Designing a minibinder against a carboxypeptidase regulatory-like domain

A site made of β-strands and their neighbouring loops poses a chemical problem for a helical binder. Hydrophobic side chains lie among backbone groups and polar residues, so the binder must cover the greasy patches without stranding polar atoms away from water. Our target is a carboxypeptidase regulatory-like domain-containing protein from Pseudomonadota. All structures and binding outcomes here are computational estimates, and none has been measured.

Target sequence: MAASLCSASFAHTPLCACYGNGDGTVLCEGGFSDGASAAGIAMKVVDGTGNAIVDGKMDSNSEFEFTAPEGPYSVVFEGGEGHQIVIPSTDIAQ

Starting binder: NHFILQMIAIQVKIIAPIAEYYRRKARREFDALKASGKNSSRARRELERLLAIRRKGHFILTILKKVKKTKDTQEKLNILGVAKRVFREMLRLA

The predicted pose of the binder on its target:
Amino acid sequence: MAASLCSASFAHTPLCACYGNGDGTVLCEGGFSDGASAAGIAMKVVDGTGNAIVDGKMDSNSEFEFTAPEGPYSVVFEGGEGHQIVIPSTDIAQ
Amino acid sequence: NHFILQMIAIQVKIIAPIAEYYRRKARREFDALKASGKNSSRARRELERLLAIRRKGHFILTILKKVKKTKDTQEKLNILGVAKRVFREMLRLA
């Protein structure tokens, strides 16, 4: 058996989306292309100058909730080396 | 893979109007609750259901965009499998 054909671990694309709840809070949901849970994956909210406002983690339901800061911000899904997703506030529907 | 891109275009044409419908419906319920001052547990549960449906629709649309940016054909299919699962979850809420 060719060893390169057994490397199924390459199939691990991070997935994350965030959506406003309508009350000033934002809920993010995460996952991976292989069906793995995003529970425990580090999450950050950074303001327009790059300062971290919130440091947290996806919960056991692969969800992360925060209060939206005023002004521009980004949500960072820290899926591990090479698996980061950055979602600018302009992509988060309220 | 132009076939996969055609499948994505069809899925977006189906999912986007559904997500927009539930977005508008959730907004109307939120506004009605604020205007009326009612805070029944039934009304709040209905709003939460509508918001969950809206979030699922948004998640599907987000990861369908990810498929377009993914070069590996097997990973595209893996992400489409996730989208299919989330769509079923969305239907259970509807």

The binder has 94 residues and meets the target mainly through its second and third helices. Each round makes one mutation in the parent sequence, the best design so far, and is judged against it. Mutated residues belong to the binder, and the residues they contact belong to the target.

Round 1. Ile63Pro replaces a residue in helix 2 that rests against the target's Leu15. The mutant ranks worse. Proline still touches Leu15, but the binder's Ile79 no longer does. Lacking a backbone NH, proline probably distorts the helix.

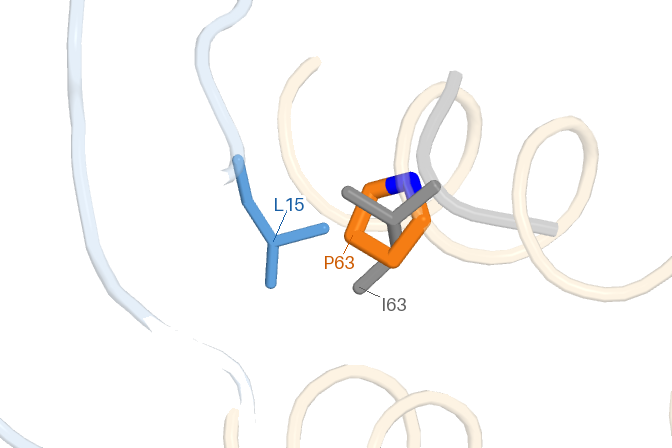
Ile63Pro beside the target's Leu15, with the old side chain gray, the new one orange and target residues blue. Each close-up shows one of several predicted models, with close polar atoms joined by dashes; the text goes by what most predictions agree on, which may be fewer bonds.

Round 2. Ile79, in helix 3, lies against Thr13 and Leu15, and the mutation is Ile79Arg. The predicted effect is strongly negative. No reliable binding arrangement emerges, plausibly because a long, charged side chain suits this largely nonpolar spot poorly.

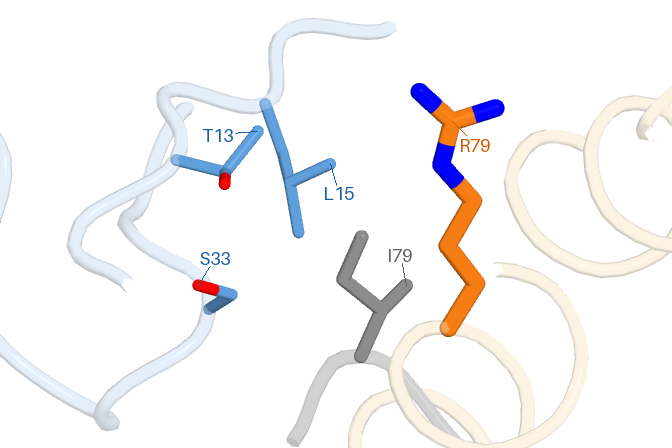
Ile79Arg with the target's Thr13, Leu15 and Ser33.

Round 3. Ile79Asn puts a small, neutral amide at the same contact with Thr13 and Leu15. It ranks far worse, and the binder's placement is again uncertain. Together, the two substitutions suggest that this position needs hydrophobic character.

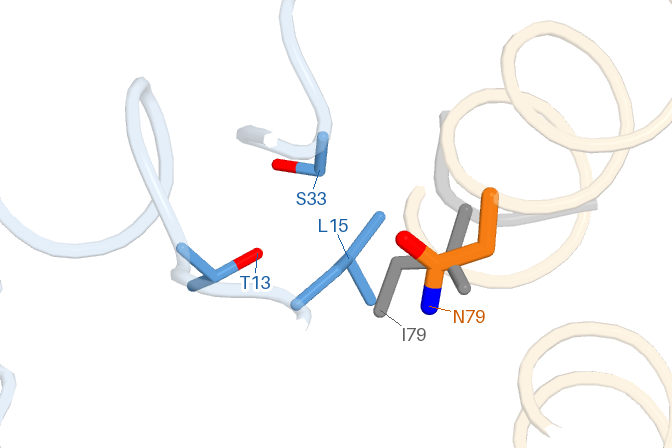
Ile79Asn with the target's Thr13, Leu15 and Ser33.

Round 4. Phe59Asp exchanges a ring in helix 2, which covers Cys16, Ala17 and Glu29, for a carboxylate. The mutant is greatly inferior by the score and cannot be placed with confidence. Likely causes are the lost aromatic surface and repulsion from the target's Glu29.

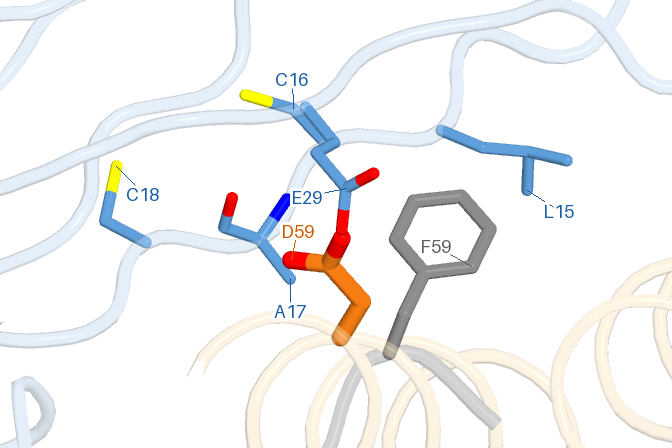
Phe59Asp laid onto the earlier design's pose, with the target's Leu15, Cys16, Ala17, Cys18 and Glu29.

Round 5. Lys56 in helix 2 forms a salt bridge with Glu29, and Lys56Asn makes it shorter and neutral. The predicted effect is negative. Asparagine only grazes Glu29, while the binder's Arg54 stops packing against Tyr19 and its His58 loses a hydrogen bond to the Cys18 backbone. The charge pair may help hold the helix in register.

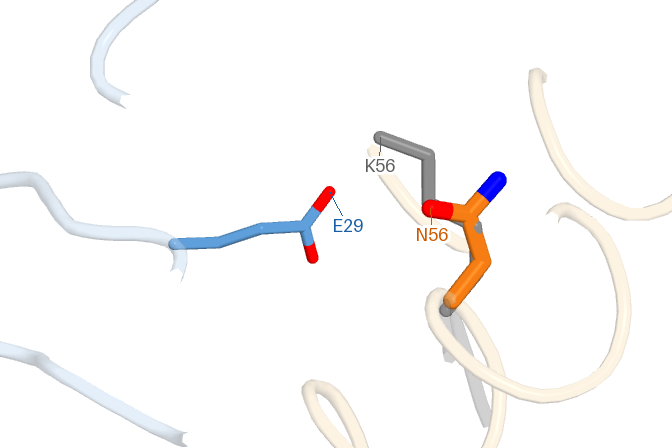
Lys56Asn with the target's Glu29.

Round 6. Glu75Ser alters a residue in helix 3 that touches Ala11 and hydrogen-bonds to Thr13 and Ser33. This sequence ranks much worse. No trustworthy complex is predicted, perhaps because a short hydroxyl cannot replace a carboxylate against these target loops.

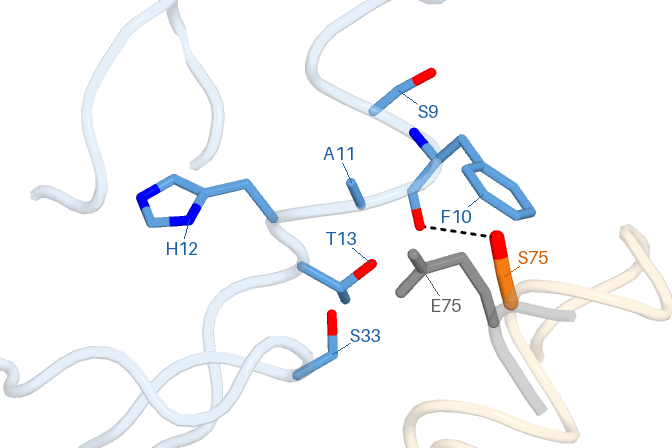
Glu75Ser with the target's Ser9 through Thr13 and Ser33.

Round 7. Glu75Asp shortens the same side chain, the partner of Ala11, Thr13 and Ser33, by one methylene. The mutant is superior by the score and becomes the parent sequence. Aspartate keeps the Ala11 contact and the Thr13 hydrogen bond but releases Ser33. Elsewhere, the binder's Arg55 gains a hydrogen bond to Asn21 and its Arg27 one to the Gln94 backbone, while Arg54 loses its bond to the Gly20 backbone. A shorter acid may let the whole binder settle more favorably.

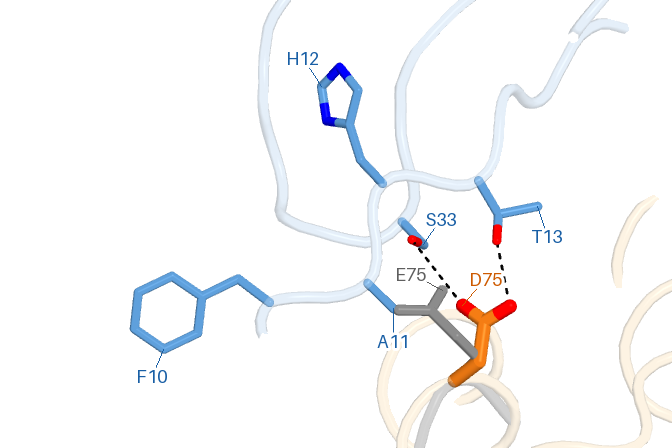
Glu75Asp with the target's Phe10 through Thr13 and Ser33.

Round 8. Arg55, in helix 2, lies along Tyr19 and Leu27 and hydrogen-bonds to Asn21. With Arg55Met, the predicted effect is strongly negative. Methionine touches the target's Leu27, Glu29 and Glu63, leaving Tyr19 and Asn21 behind. An uncharged thioether probably cannot stand in for the hydrogen-bonding guanidinium group.

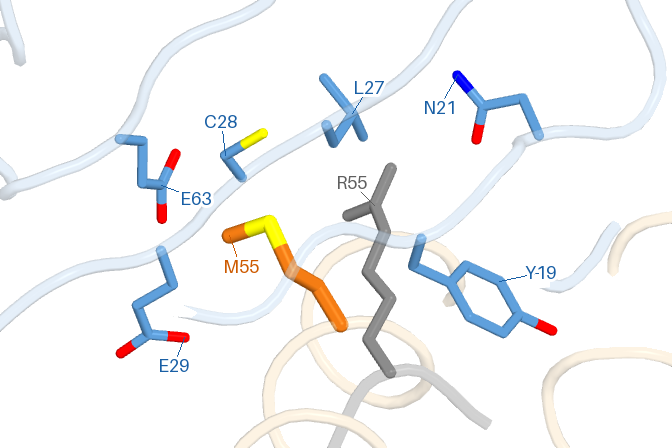
Arg55Met with the target's Tyr19, Asn21, Leu27, Cys28, Glu29 and Glu63.

Round 9. Arg54Phe changes the neighbouring residue, which now both packs against Tyr19 and hydrogen-bonds to it. The result ranks far worse. Phenylalanine keeps the packing, but the binder's His58 and Arg27 lose their bonds to the target backbone, and its Ile79 leaves Thr13. The rigid ring may push the binder out of alignment.

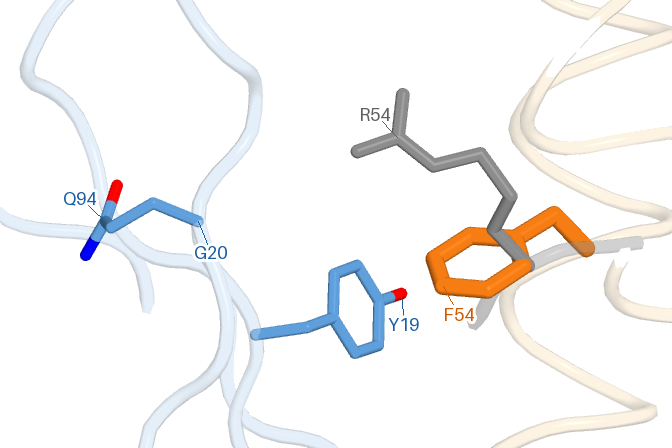
Arg54Phe with the target's Tyr19, Gly20 and Gln94.

Round 10. His58 in helix 2 contacts Tyr19 and hydrogen-bonds to the Cys18 backbone, and His58Leu makes it nonpolar. By the score, the mutant is far inferior. Leucine still meets Tyr19 but cannot bond to the strand, and the binder's Arg54 loses its hold on Tyr19. The imidazole's hydrogen bond appears to anchor this part of the helix.

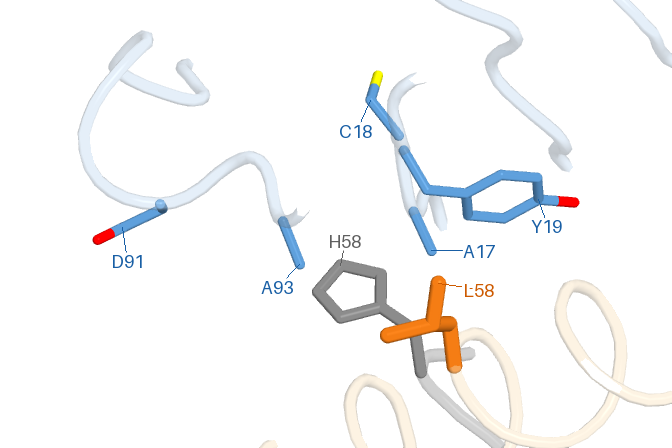
His58Leu with the target's Ala17, Cys18, Tyr19, Asp91 and Ala93.

Round 11. Arg54Met returns to the arginine that packs against and bonds to Tyr19. The predicted effect is positive, and the mutation joins the parent sequence. Methionine keeps only the packing, and the binder's Phe59 gains contact with Cys16. Since phenylalanine also gives up the hydrogen bond, the difference probably lies in shape: a flexible, unbranched chain can adapt to the tyrosine.

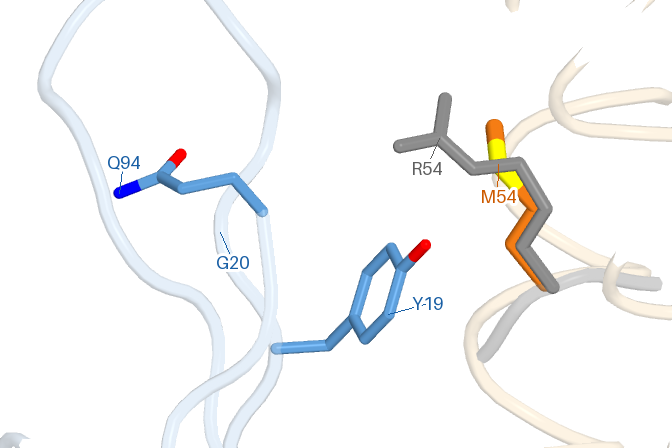
Arg54Met with the target's Tyr19, Gly20 and Gln94.

Round 12. Arg55Lys keeps the positive charge of the residue that meets Tyr19, Leu27 and Asn21. It ranks much worse. Lysine retains only Leu27, and the binder's Leu51 and Phe59 lose Asn21 and Cys16, respectively. Taken with the methionine result, this suggests that arginine's reach and flat, hydrogen-bonding tip matter beyond its charge.

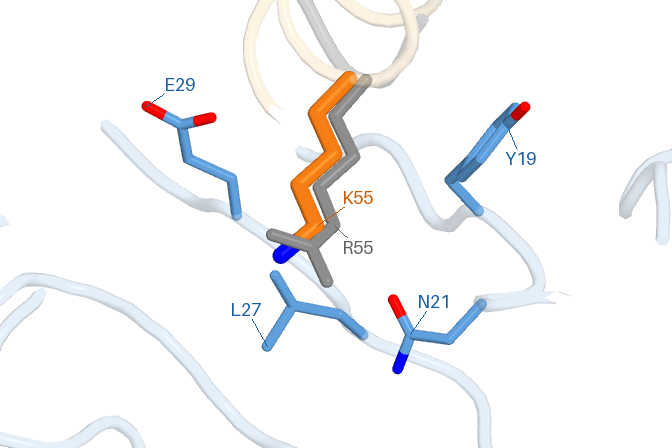
Arg55Lys with the target's Tyr19, Asn21, Leu27 and Glu29.

Round 13. Arg85Gln concerns a residue in helix 3 that only brushes Gly35. The ranking is essentially unchanged, and the parent sequence stays. Glutamine makes no lasting contact, as expected of a peripheral position.

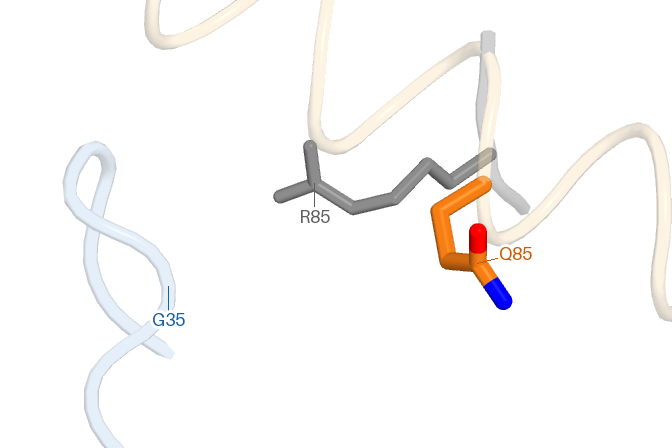
Arg85Gln with the target's Gly35.

Round 14. Thr62 in helix 2 sits against Ala17, and Thr62Met lengthens it. The predicted effect is sharply negative. Methionine still touches Ala17, but the binder's Ile63 loses Leu15 and its Lys66 loses a hydrogen bond to the Pro14 backbone. The extra bulk may prop the helix away from the strand.

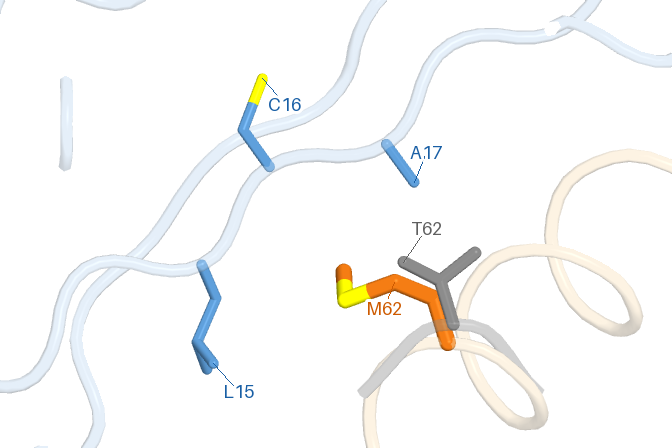
Thr62Met with the target's Leu15, Cys16 and Ala17.

Round 15. Phe30Tyr adds a hydroxyl to a ring in helix 1 that scarcely reaches Asn21. The predicted effect is neutral, and the mutation is not kept. Tyrosine has no persistent target contact, and the contacts gained elsewhere, including a hydrogen bond from the binder's Asp75 to Ser33, bring no clear benefit.

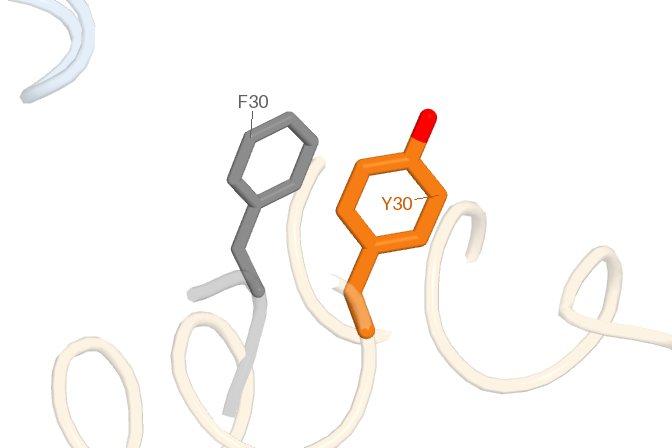
Phe30Tyr, with the old binder laid onto the new pose and no target residue close enough to be drawn.

Round 16. Ile63Phe places an aromatic ring where isoleucine meets Leu15. The mutant is markedly inferior by the score. The ring reaches both Leu15 and Ala17, but the binder's Phe59 loses Cys16 and its Lys66 loses the Pro14 backbone bond. Although other contacts form, the larger side chain probably disturbs the fit.

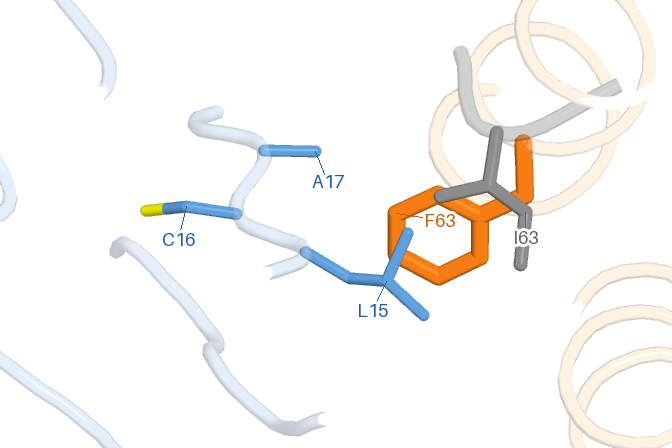
Ile63Phe with the target's Leu15, Cys16 and Ala17.

Round 17. Asp72Glu lengthens an acidic loop residue that has no regular contact with the target. It ranks about level with the parent sequence, which is retained. Glutamate also stays clear of the target, so the interface probably feels little difference.

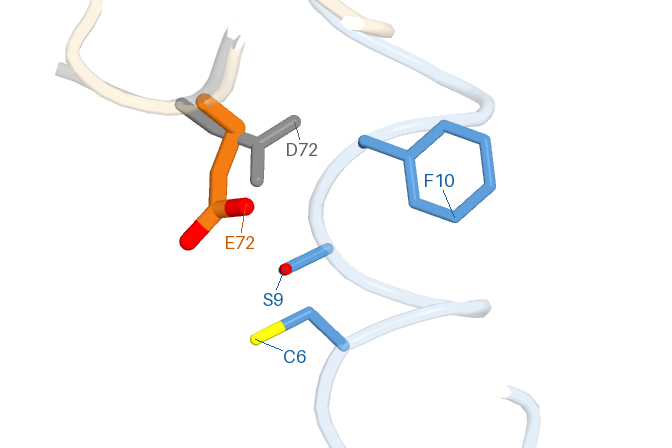
Asp72Glu with the target's Cys6, Ser9 and Phe10.

Round 18. Phe59Tyr adds a hydroxyl to the ring lying over Cys16, Ala17 and Glu29. The mutant ranks better and becomes the parent sequence. Tyrosine keeps those contacts, extends to Leu15 and Gly30, and hydrogen-bonds to the Gly31 backbone. The binder's Lys56 regains its salt bridge with Glu29, and its Lys66 trades the Pro14 bond for packing against Leu15, which Ile63 releases. The likely advantage is a polar anchor added without sacrificing aromatic surface.

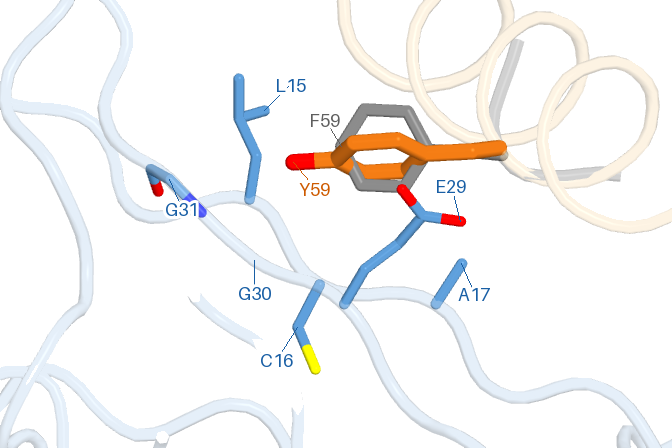
Phe59Tyr with the target's Leu15, Cys16, Ala17, Glu29, Gly30 and Gly31.

Round 19. Arg27Gly removes a side chain in helix 1 that only lightly touches Tyr19 and Gln94. The predicted effect is strongly negative. The binder adopts a different pose, with the glycine just grazing Ser33. Such faint original contacts do not explain the result, though glycine may destabilize the helix.

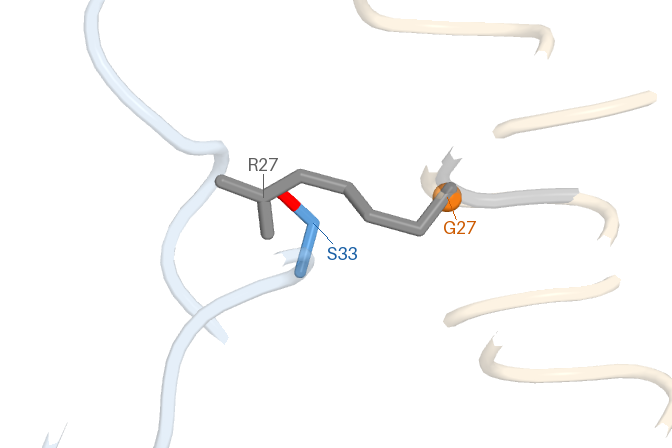
Arg27Gly, with the old binder laid onto the new pose and the target's Ser33 drawn.

The best design carries Glu75Asp, Arg54Met and Phe59Tyr. It ranks far better than the starting binder, and its interface is predicted with confidence.

Final binder: NHFILQMIAIQVKIIAPIAEYYRRKARREFDALKASGKNSSRARRELERLLAIMRKGHYILTILKKVKKTKDTQDKLNILGVAKRVFREMLRLA

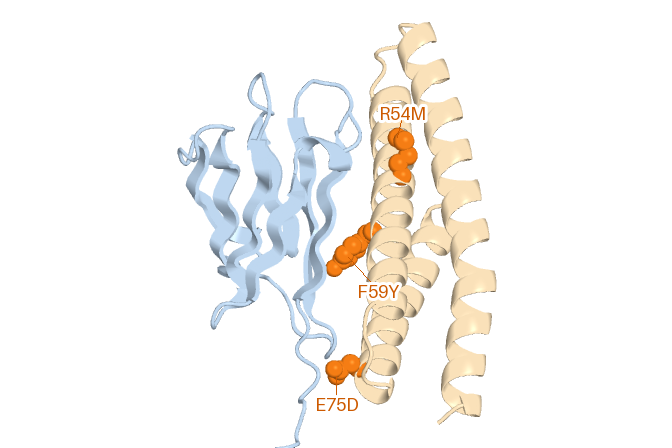
The final complex, with the target pale blue, the binder pale orange and side chains that differ from the start shown as orange spheres.

The predictions favor a binder whose second helix lies closely over the target's strands and hydrogen-bonds to their backbone, with His58 reaching Cys18 and Tyr59 reaching Gly31. Around the target's Tyr19, they favor a flexible, nonpolar methionine at binder position 54 and an arginine at 55 that also engages Leu27 and Asn21. A lysine at 56 complements the target's Glu29. Helix 3 is best served by a short acid at 75, near Ala11, and a hydrophobic residue at 79, against Thr13. The binder's Leu51, Lys66, Asn78 and Val82 complete the modelled interface but are untested, while the substitutions at 30, 72 and 85 matter little.

The predictions disfavor extra bulk at binder positions 62 and 63, a rigid ring at 54, an acid at 59, polar residues at 79, and proline or glycine at the helical positions tried. They also disfavor giving up the arginine at 55, the charge at 56 or 75, or the backbone hydrogen bond made by His58.